# A nanobody against a Labrys ribbon-helix-helix protein

Target, a ribbon-helix-helix domain-containing protein from Labrys: MRIAGHSTTVRLEAAFWQVLDEMARREGLSTSRLISVLYEEALERHGAAPNFASLLRTVCLLYRGMIPPEG

Starting nanobody, numbered sequentially along the chain: QVQLQESGGGLVQPGGSLRLSCAASGRSISDNGVSWFRQAPGKEREFVATAAWSGSNNFYADSVQGRFTVSRDNAKNTVYLQMNSLKPEDTAVYYCAILVRDSRGSYGVYWGQGTQVTVSS

Computed backbone of the complex, before any changes:
């Protein structure tokens, strides 16, 4: 998988990948592009992205509870 | 822009109950799931439960299923975690969190500061 133009491996359970795919589809992005956007946002907010897999799991769990975006 | 504040933590004996509150300001939470996480000393933060936007289809970690219940009061912009049958392993700092989608289609996670729950005999 490529994130921000770099090859990298992100280890997540399959159910989380399904959520990321849905989020990406709704945003009109590829899954890897969505993940790169989340990575860049983490860097901008904190200067680093430690525990990025944990961040992705958190995003997925929170996404499941929100109203589906329209549009 | 959104701020979350947890409250209701404290010291309780095994088998006891506590109710935590997560009050939001700066943004309505009516369209958002609000999730509870907890972190015990020396451990990674773990998922506890989500109060879904609709008030239905809430979901829980296996370790708390049947003992913890989430609810929401959108008029008060607040989510609650009712914790029953508490065990020493439930001891942790409890956080609430929300996912916000900005106008660019980007997502940000916002956390509260946490409230301590201690279950000890």
């Amino acid at each position: 998988m490529r994130i921000a133009g770099h090859s990298t491996t992100v280890r997540l359970e399959a159910a989380f990948w399904q959520v990321l795919d849905e989020m990406a589809r709704r945003e009109g992005l590829s899954t890897s592009r969505l993940i790169s956007v989340l990575y860049e946002e983490a860097l901008e907010r904190h200067g680093a992205a430690p525990n990025f897999a944990s961040l992705l799991r958190t995003v997925c769990l929170l996404y499941r509870g929100m109203i589906p975006p329209e549009g | 822009q959104v701020q979350l504040q947890e409250s209701g933590g404290g010291l309780v004996q095994p088998g006891g109950s506590l109710r935590l509150s997560c009050a939001a300001s700066g943004r309505s939470i009516s369209d958002n799931g609000v999730s509870w996480f907890r972190q015990a000393p020396g451990k990674e933060r773990e998922f506890v439960a989500t109060a879904a936007w609709s008030g239905s289809n809430n979901f829980y970690a296996d370790s708390v299923q049947g003992r913890f219940t989430v609810s929401r009061d959108n008029a008060k912009n607040t989510v609650y975690l009712q914790m029953n049958s508490l065990k020493p392993e439930d001891t942790a700092v409890y956080y609430c969190a929300i996912l916000v989608r900005d106008s660019r289609g980007s997502y940000g996670v916002y956390w509260g500061q946490g409230t301590q729950v201690t279950v000890s005999s």

All structures and binding outcomes here are predictions from modeled complexes, not measurements.

## The binder's CDR loops

Problem 1. With the starting binder as the template, is Asn57→Tyr predicted to hurt binding?

Solution. Yes, predicted binding suffers. Asn57 in CDR2 has no steady target contact, and the tyrosine variant cannot be placed reliably, so contacts do not explain the loss. The template stays.

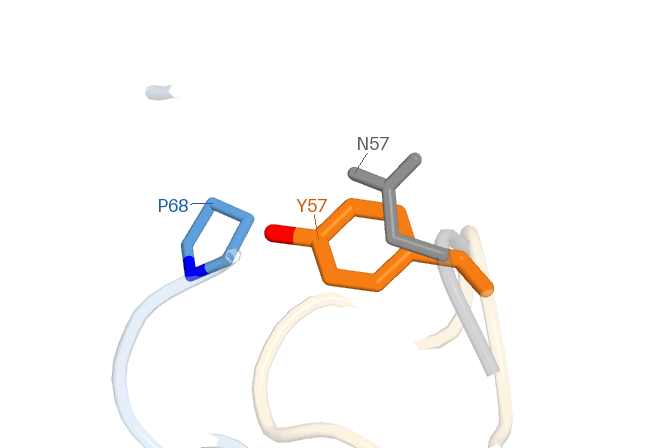
Asn57→Tyr near target Pro68, with the old side chain gray, the new one orange and target residues blue. In every panel, a dashed line is a polar contact in that particular model; only those that persist from model to model count as bonds in the text.

Problem 2. What consequence does Asn32→Asp + Thr50→Ala + Ile98→Phe + Ser106→Val have?

Solution. Predicted binding becomes much weaker, with no dependable pose. Ser106 hydrogen-bonds to target Glu41, which valine's side chain cannot do, while the other original residues only graze the target. No single mutation can be blamed.

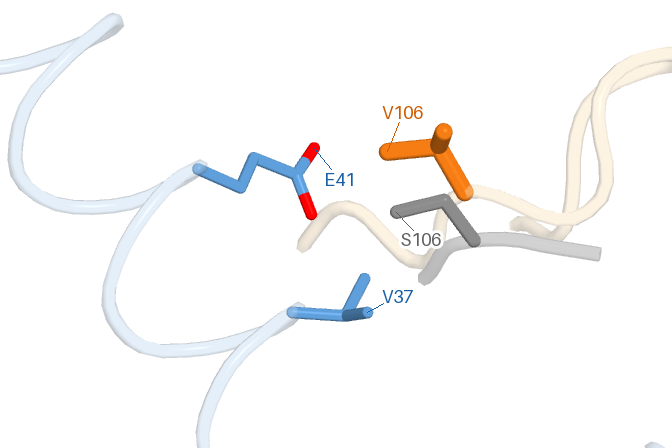
Ser106→Val with target Val37 and Glu41.

Problem 3. Is Arg101→Tyr likely to hurt the interaction?

Solution. Yes, it likely does, and the pose becomes uncertain. Arg101 in CDR3 forms a salt bridge with target Glu27 and rests against target Pro69. Neutral tyrosine cannot supply that charge pairing, a plausible cause.

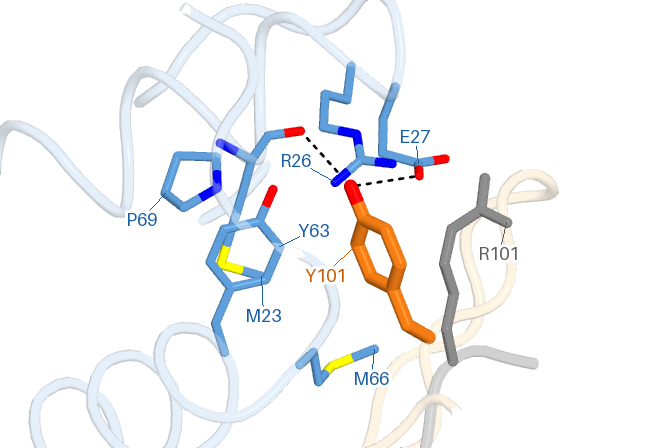
Arg101→Tyr with target Glu27, Met66, Pro69 and their neighbors.

Problem 4. Does Gly105→Thr hurt binding?

Solution. No, it is predicted to be essentially neutral, so the template stays. Gly105 brushes target Glu27, whereas threonine brushes target Val37 and Glu41. Binder Asp102 loses its like-charge encounter with Glu41, but binder Ser106 loses its hydrogen bond there, so the effects may cancel.

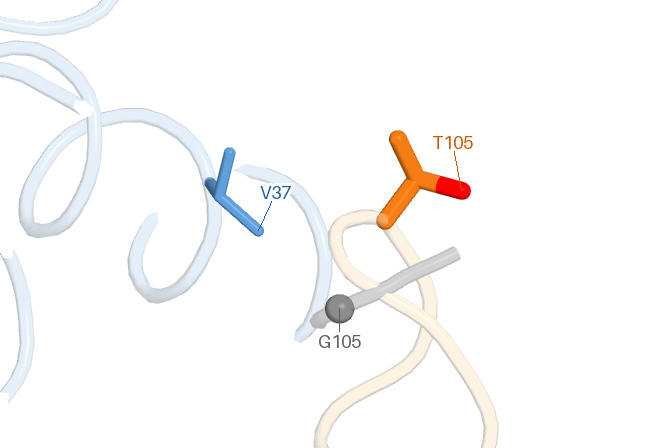
Gly105→Thr near target Val37, with the old binder laid onto the new pose.

Problem 5. What follows from Asn32→Glu + Ala52→Thr + Gly105→Arg + Tyr107→Trp?

Solution. Predicted binding is about unchanged, and the template stays. Thr52 packs against target Gly65. Trp107 keeps tyrosine's contacts with target Met23, Glu27 and Tyr63 and adds Leu38, but loses the hydrogen bond to Glu27. Arg105 lies near the similarly charged target Arg33, perhaps offsetting the added packing.

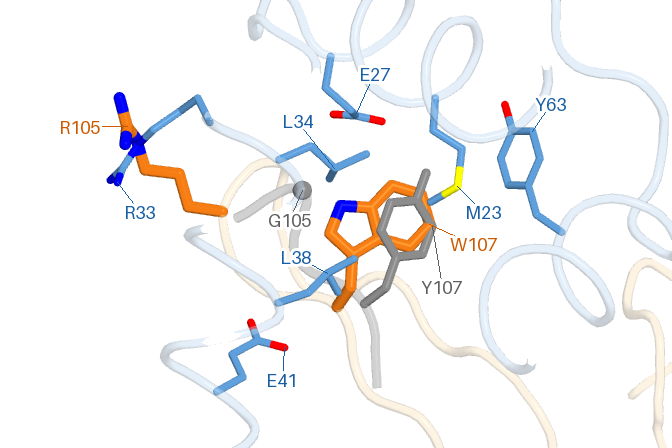
Tyr107→Trp and Gly105→Arg with target Met23, Glu27, Arg33, Leu38 and Tyr63.

Problem 6. Is Asp31→Leu + Gly33→Asn + Leu99→Ile + Gly108→Ile likely to hurt?

Solution. Yes, the predicted loss is large, and no reliable pose emerges. In the template, Asp31 and Gly33 make backbone hydrogen bonds to target Ile67 and Gly65, while Leu99 nestles among target Val59, Leu62, Tyr63 and Met66. Altered shapes could disturb either region.

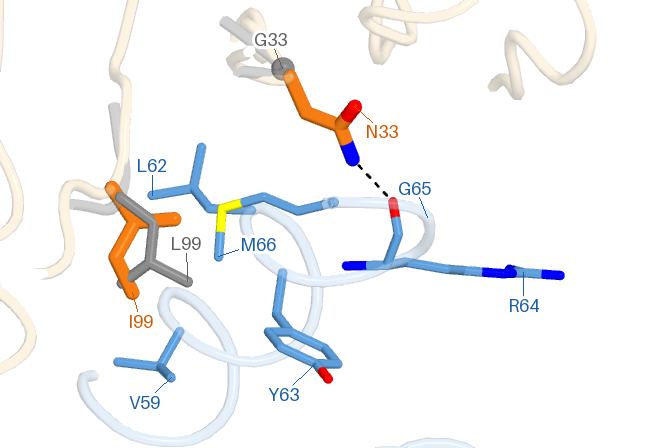
Leu99→Ile and Gly33→Asn with target Val59 and Leu62 through Met66.

Problem 7. Does Leu99→Val + Gly105→Asn + Gly108→Gln + Tyr110→Lys hurt binding?

Solution. Yes, predicted binding suffers badly, again without a trustworthy pose. Valine may underfill Leu99's hydrophobic site, and lysine puts positive charge at a position bordering target Arg45. Neither explanation is tested alone.

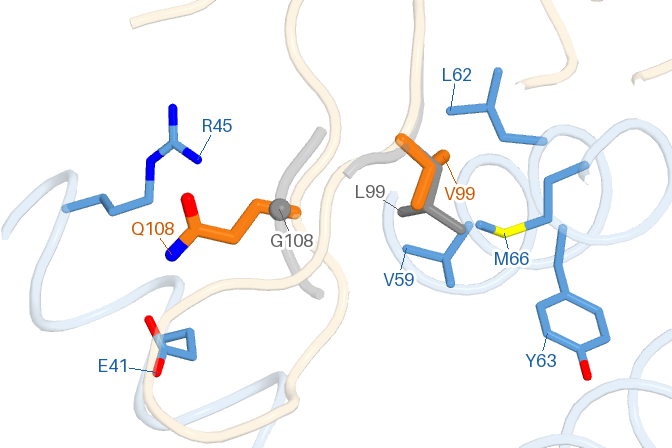
Leu99→Val and Gly108→Gln, laid onto the template's pose, with target Arg45, Val59, Leu62 and Met66.

## The target's Glu27 and Glu41 surface

Problem 8. What consequence does Asp102→Leu have?

Solution. Predicted binding becomes stronger, and this variant is the new template. Aspartate sits near the equally negative target Glu41, whereas leucine packs against it, apparently replacing repulsion with useful contact. Binder Arg104 and Gly105 also gain hydrogen bonds to target Glu27, although Ser106 loses its bond to Glu41.

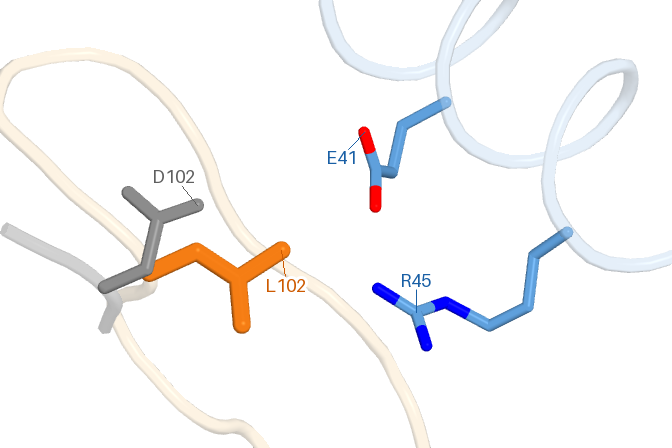
Asp102→Leu with target Glu41 and Arg45.

Problem 9. Is Arg101→Thr likely to hurt the interaction?

Solution. Yes, a large loss is predicted, and the pose is uncertain. Short, neutral threonine cannot reproduce the salt bridge to target Glu27. Together with the tyrosine result, this suggests that arginine's charge and reach matter.

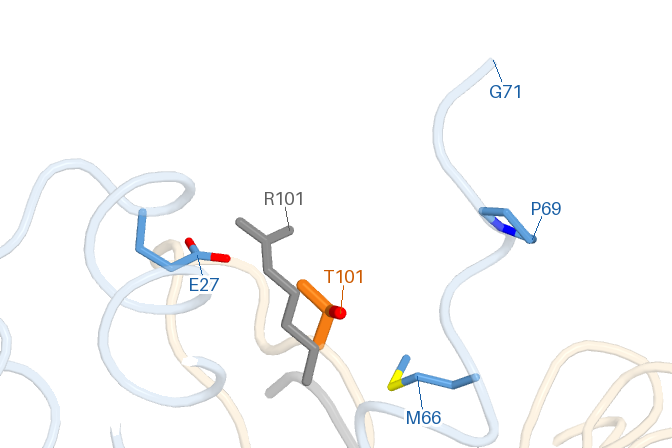
Arg101→Thr with target Glu27, Met66, Pro69 and Gly71.

Problem 10. Does Ser106→Arg hurt binding?

Solution. No, it is predicted to help, and it joins the template. Serine grazes target Val37 and Glu41, and arginine grazes only Val37, so direct contacts explain little. The benefit may be indirect: binder Arg104 now packs against target Glu27, and binder Tyr107 against target Tyr63.

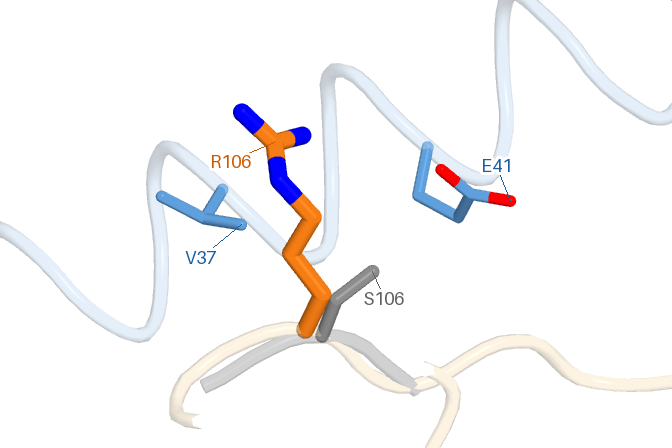
Ser106→Arg with target Val37 and Glu41.

## The target's C-terminal helix and tail

Problem 11. What follows from Gly33→Ala + Trp53→Thr + Asn57→Tyr + Gly108→Ala?

Solution. Predicted binding becomes stronger, and all of these enter the template. Tyr57 lies across target Gly65, Ile67, Pro68 and Pro69. Thr53 gives up tryptophan's contact with Ile67 but adds a hydrogen bond to the Gly65 backbone. Ala33 packs against Gly65 and Ala108 against target Arg45, while binder Asp31 releases Ile67.

Tyr57 alone was unfavorable in step 1. Shrinking residue 53 may make room for it, though no step isolates this.

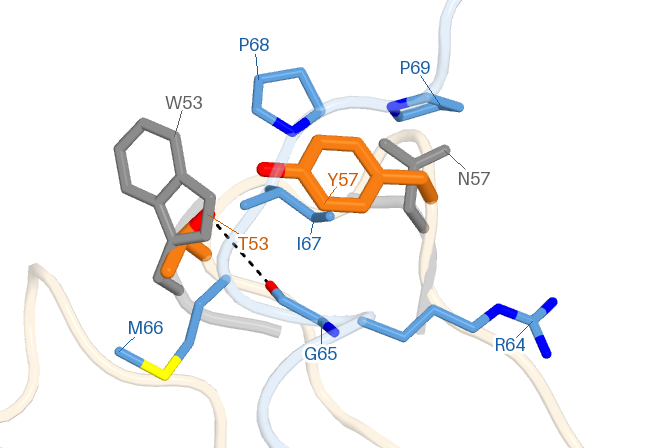
Trp53→Thr and Asn57→Tyr with target Arg64 through Pro69.

Problem 12. Is Ser35→Gly likely to hurt the interaction?

Solution. No, it probably stays the same, as does the template. Glycine loses most of serine's contact with target Leu62, and binder Phe37 leaves target Leu61. A new hydrogen bond from binder Thr50 to the Leu61 backbone may compensate.

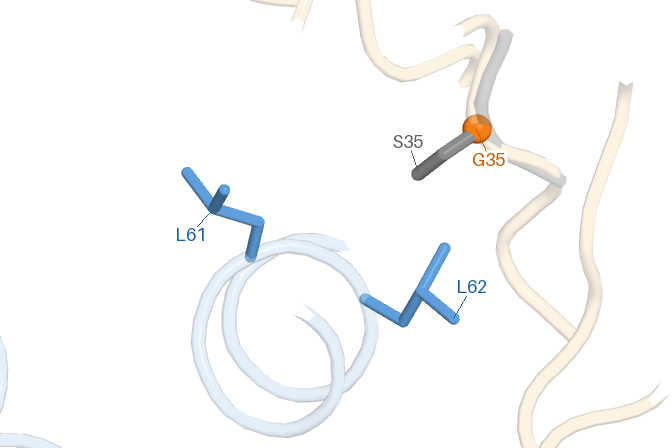
Ser35→Gly with target Leu61 and Leu62.

Problem 13. Does Ser35→Asn + Tyr57→Leu + Leu102→Thr + Tyr110→Arg hurt binding?

Solution. Yes, predicted binding suffers greatly. Leu57 retains only Pro69 of the target tail, and Thr102 scarcely reaches target Glu41. Arg110 replaces a hydrogen bond to target Arg45 with a like-charge encounter. These losses seem to outweigh Asn35's added contact with target Leu61 and a new salt bridge from binder Arg106 to target Glu40.

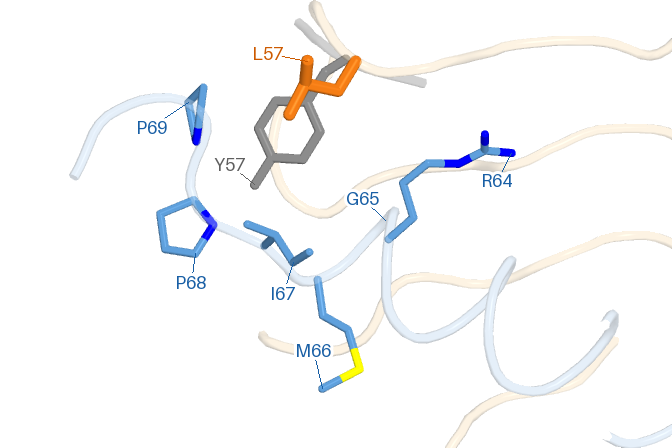
Tyr57→Leu with target Arg64 through Pro69.

## CDR3 and its neighboring loops

Problem 14. What consequence does Asn32→Asp + Ile98→Thr + Leu102→Trp + Tyr107→Ile have?

Solution. Predicted binding becomes much weaker. Trp102 loses leucine's packing against target Glu41. Ile107 still meets target Met23, Glu27 and Leu38, but lacks the hydroxyl that bonds to Glu27. Binder Thr53 and Gly105 also lose hydrogen bonds, suggesting a wider disturbance.

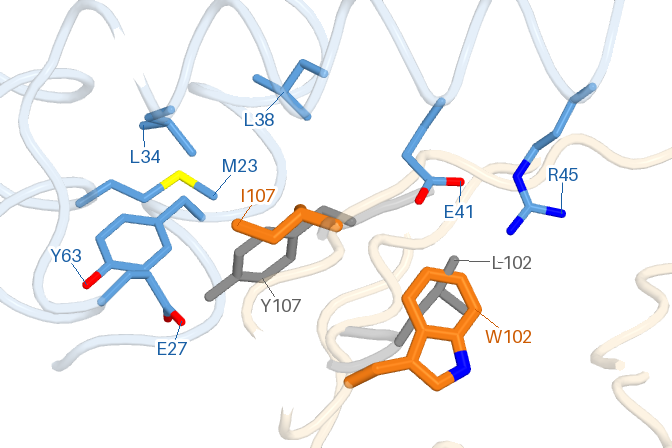
Tyr107→Ile and Leu102→Trp with target Met23, Glu27, Leu38, Glu41 and Arg45.

Problem 15. Is Gly55→Glu + Tyr57→Asn + Leu102→Tyr + Ala108→Gly likely to hurt?

Solution. Yes, it likely does. Asn57 loses the target tail, Gly108 barely reaches target Arg45, and Glu55 finds no steady partner. Tyr102 packs against target Glu41 and Arg45 and hydrogen-bonds to the latter, apparently without making up the difference.

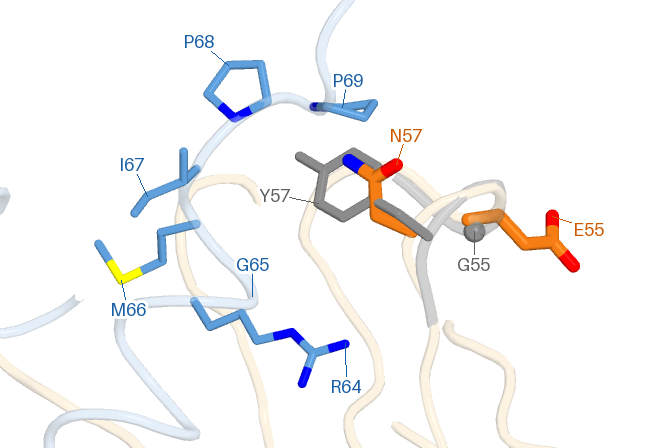
Tyr57→Asn and Gly55→Glu with target Arg64 through Pro69.

Problem 16. Does Ala33→Met + Ser35→Arg + Arg104→Glu + Tyr107→Leu hurt binding?

Solution. Yes, predicted binding falls sharply, with no reliable pose. Long side chains at 33 and 35 may crowd target Gly65 and Leu62. Glu104 brings negative charge where arginine bonds to the backbone of target Glu27 and Gly28, and Leu107 lacks tyrosine's hydroxyl. Any of these could contribute.

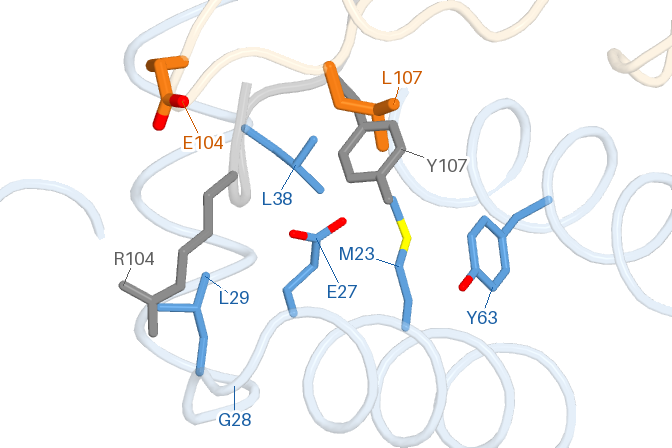
Tyr107→Leu and Arg104→Glu, laid onto the template's pose, with target Met23, Glu27, Gly28 and Leu38.

Problem 17. What follows from Leu99→Trp?

Solution. Predicted binding becomes much weaker. Tryptophan keeps leucine's hydrophobic partners and adds target Met23. However, binder Tyr57, Leu102 and Gly105 lose contacts with target Gly65, Glu41 and Glu27, respectively. The larger ring probably wedges the surrounding interface apart.

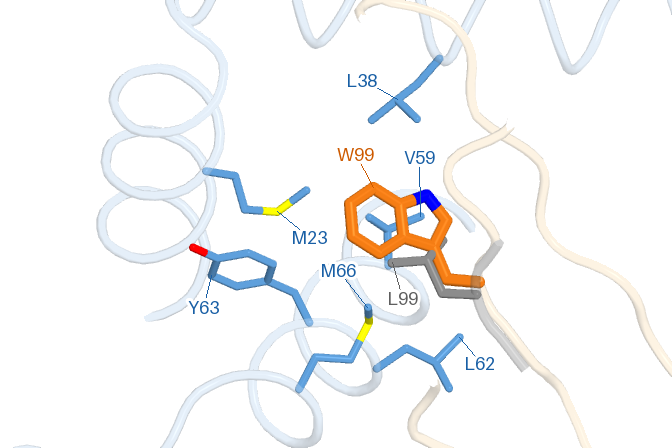
Leu99→Trp with target Met23, Leu38, Val59, Leu62, Tyr63 and Met66.

## What this target wants

The best design is the template from step 11, predicted to bind far better than the start. It carries Gly33→Ala + Trp53→Thr + Asn57→Tyr + Asp102→Leu + Ser106→Arg + Gly108→Ala.

Final sequence: QVQLQESGGGLVQPGGSLRLSCAASGRSISDNAVSWFRQAPGKEREFVATAATSGSYNFYADSVQGRFTVSRDNAKNTVYLQMNSLKPEDTAVYYCAILVRLSRGRYAVYWGQGTQVTVSS

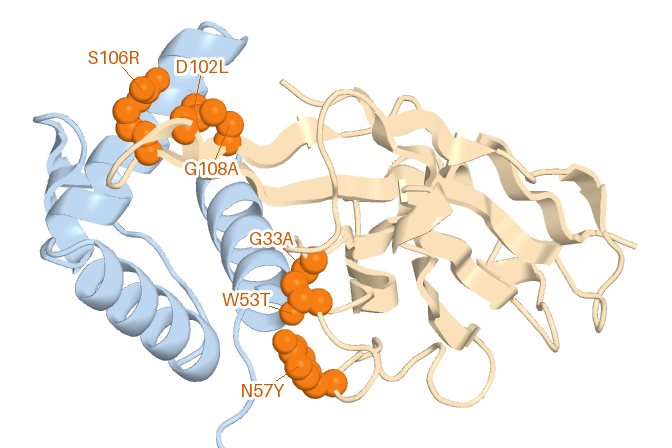
The final complex, with the target pale blue, the binder pale orange and side chains that differ from the start as orange spheres.

The predictions favor a hydrophobic grip on the target helix spanning Leu55 to Met66, made by binder Leu99, Phe37, Phe47, Phe59, Val109 and Trp111. Near target Gly65, they favor small binder residues at 33 and 53, combined with Tyr57 across the proline-rich tail.

Target Glu27 is best met by Arg101's salt bridge and hydrogen bonds from Arg104, Gly105 and Tyr107. Target Glu41 suits nonpolar Leu102 and positive Arg106, which forms a salt bridge with it in the final model. Binder Ala108 and Tyr110 cover target Arg45.

The predictions argue against removing Arg101, enlarging Leu99 to tryptophan or keeping an acid at 102. Less certainly, since the evidence comes from combined mutations, they discourage bulk at 33 and positive charge facing target Arg45.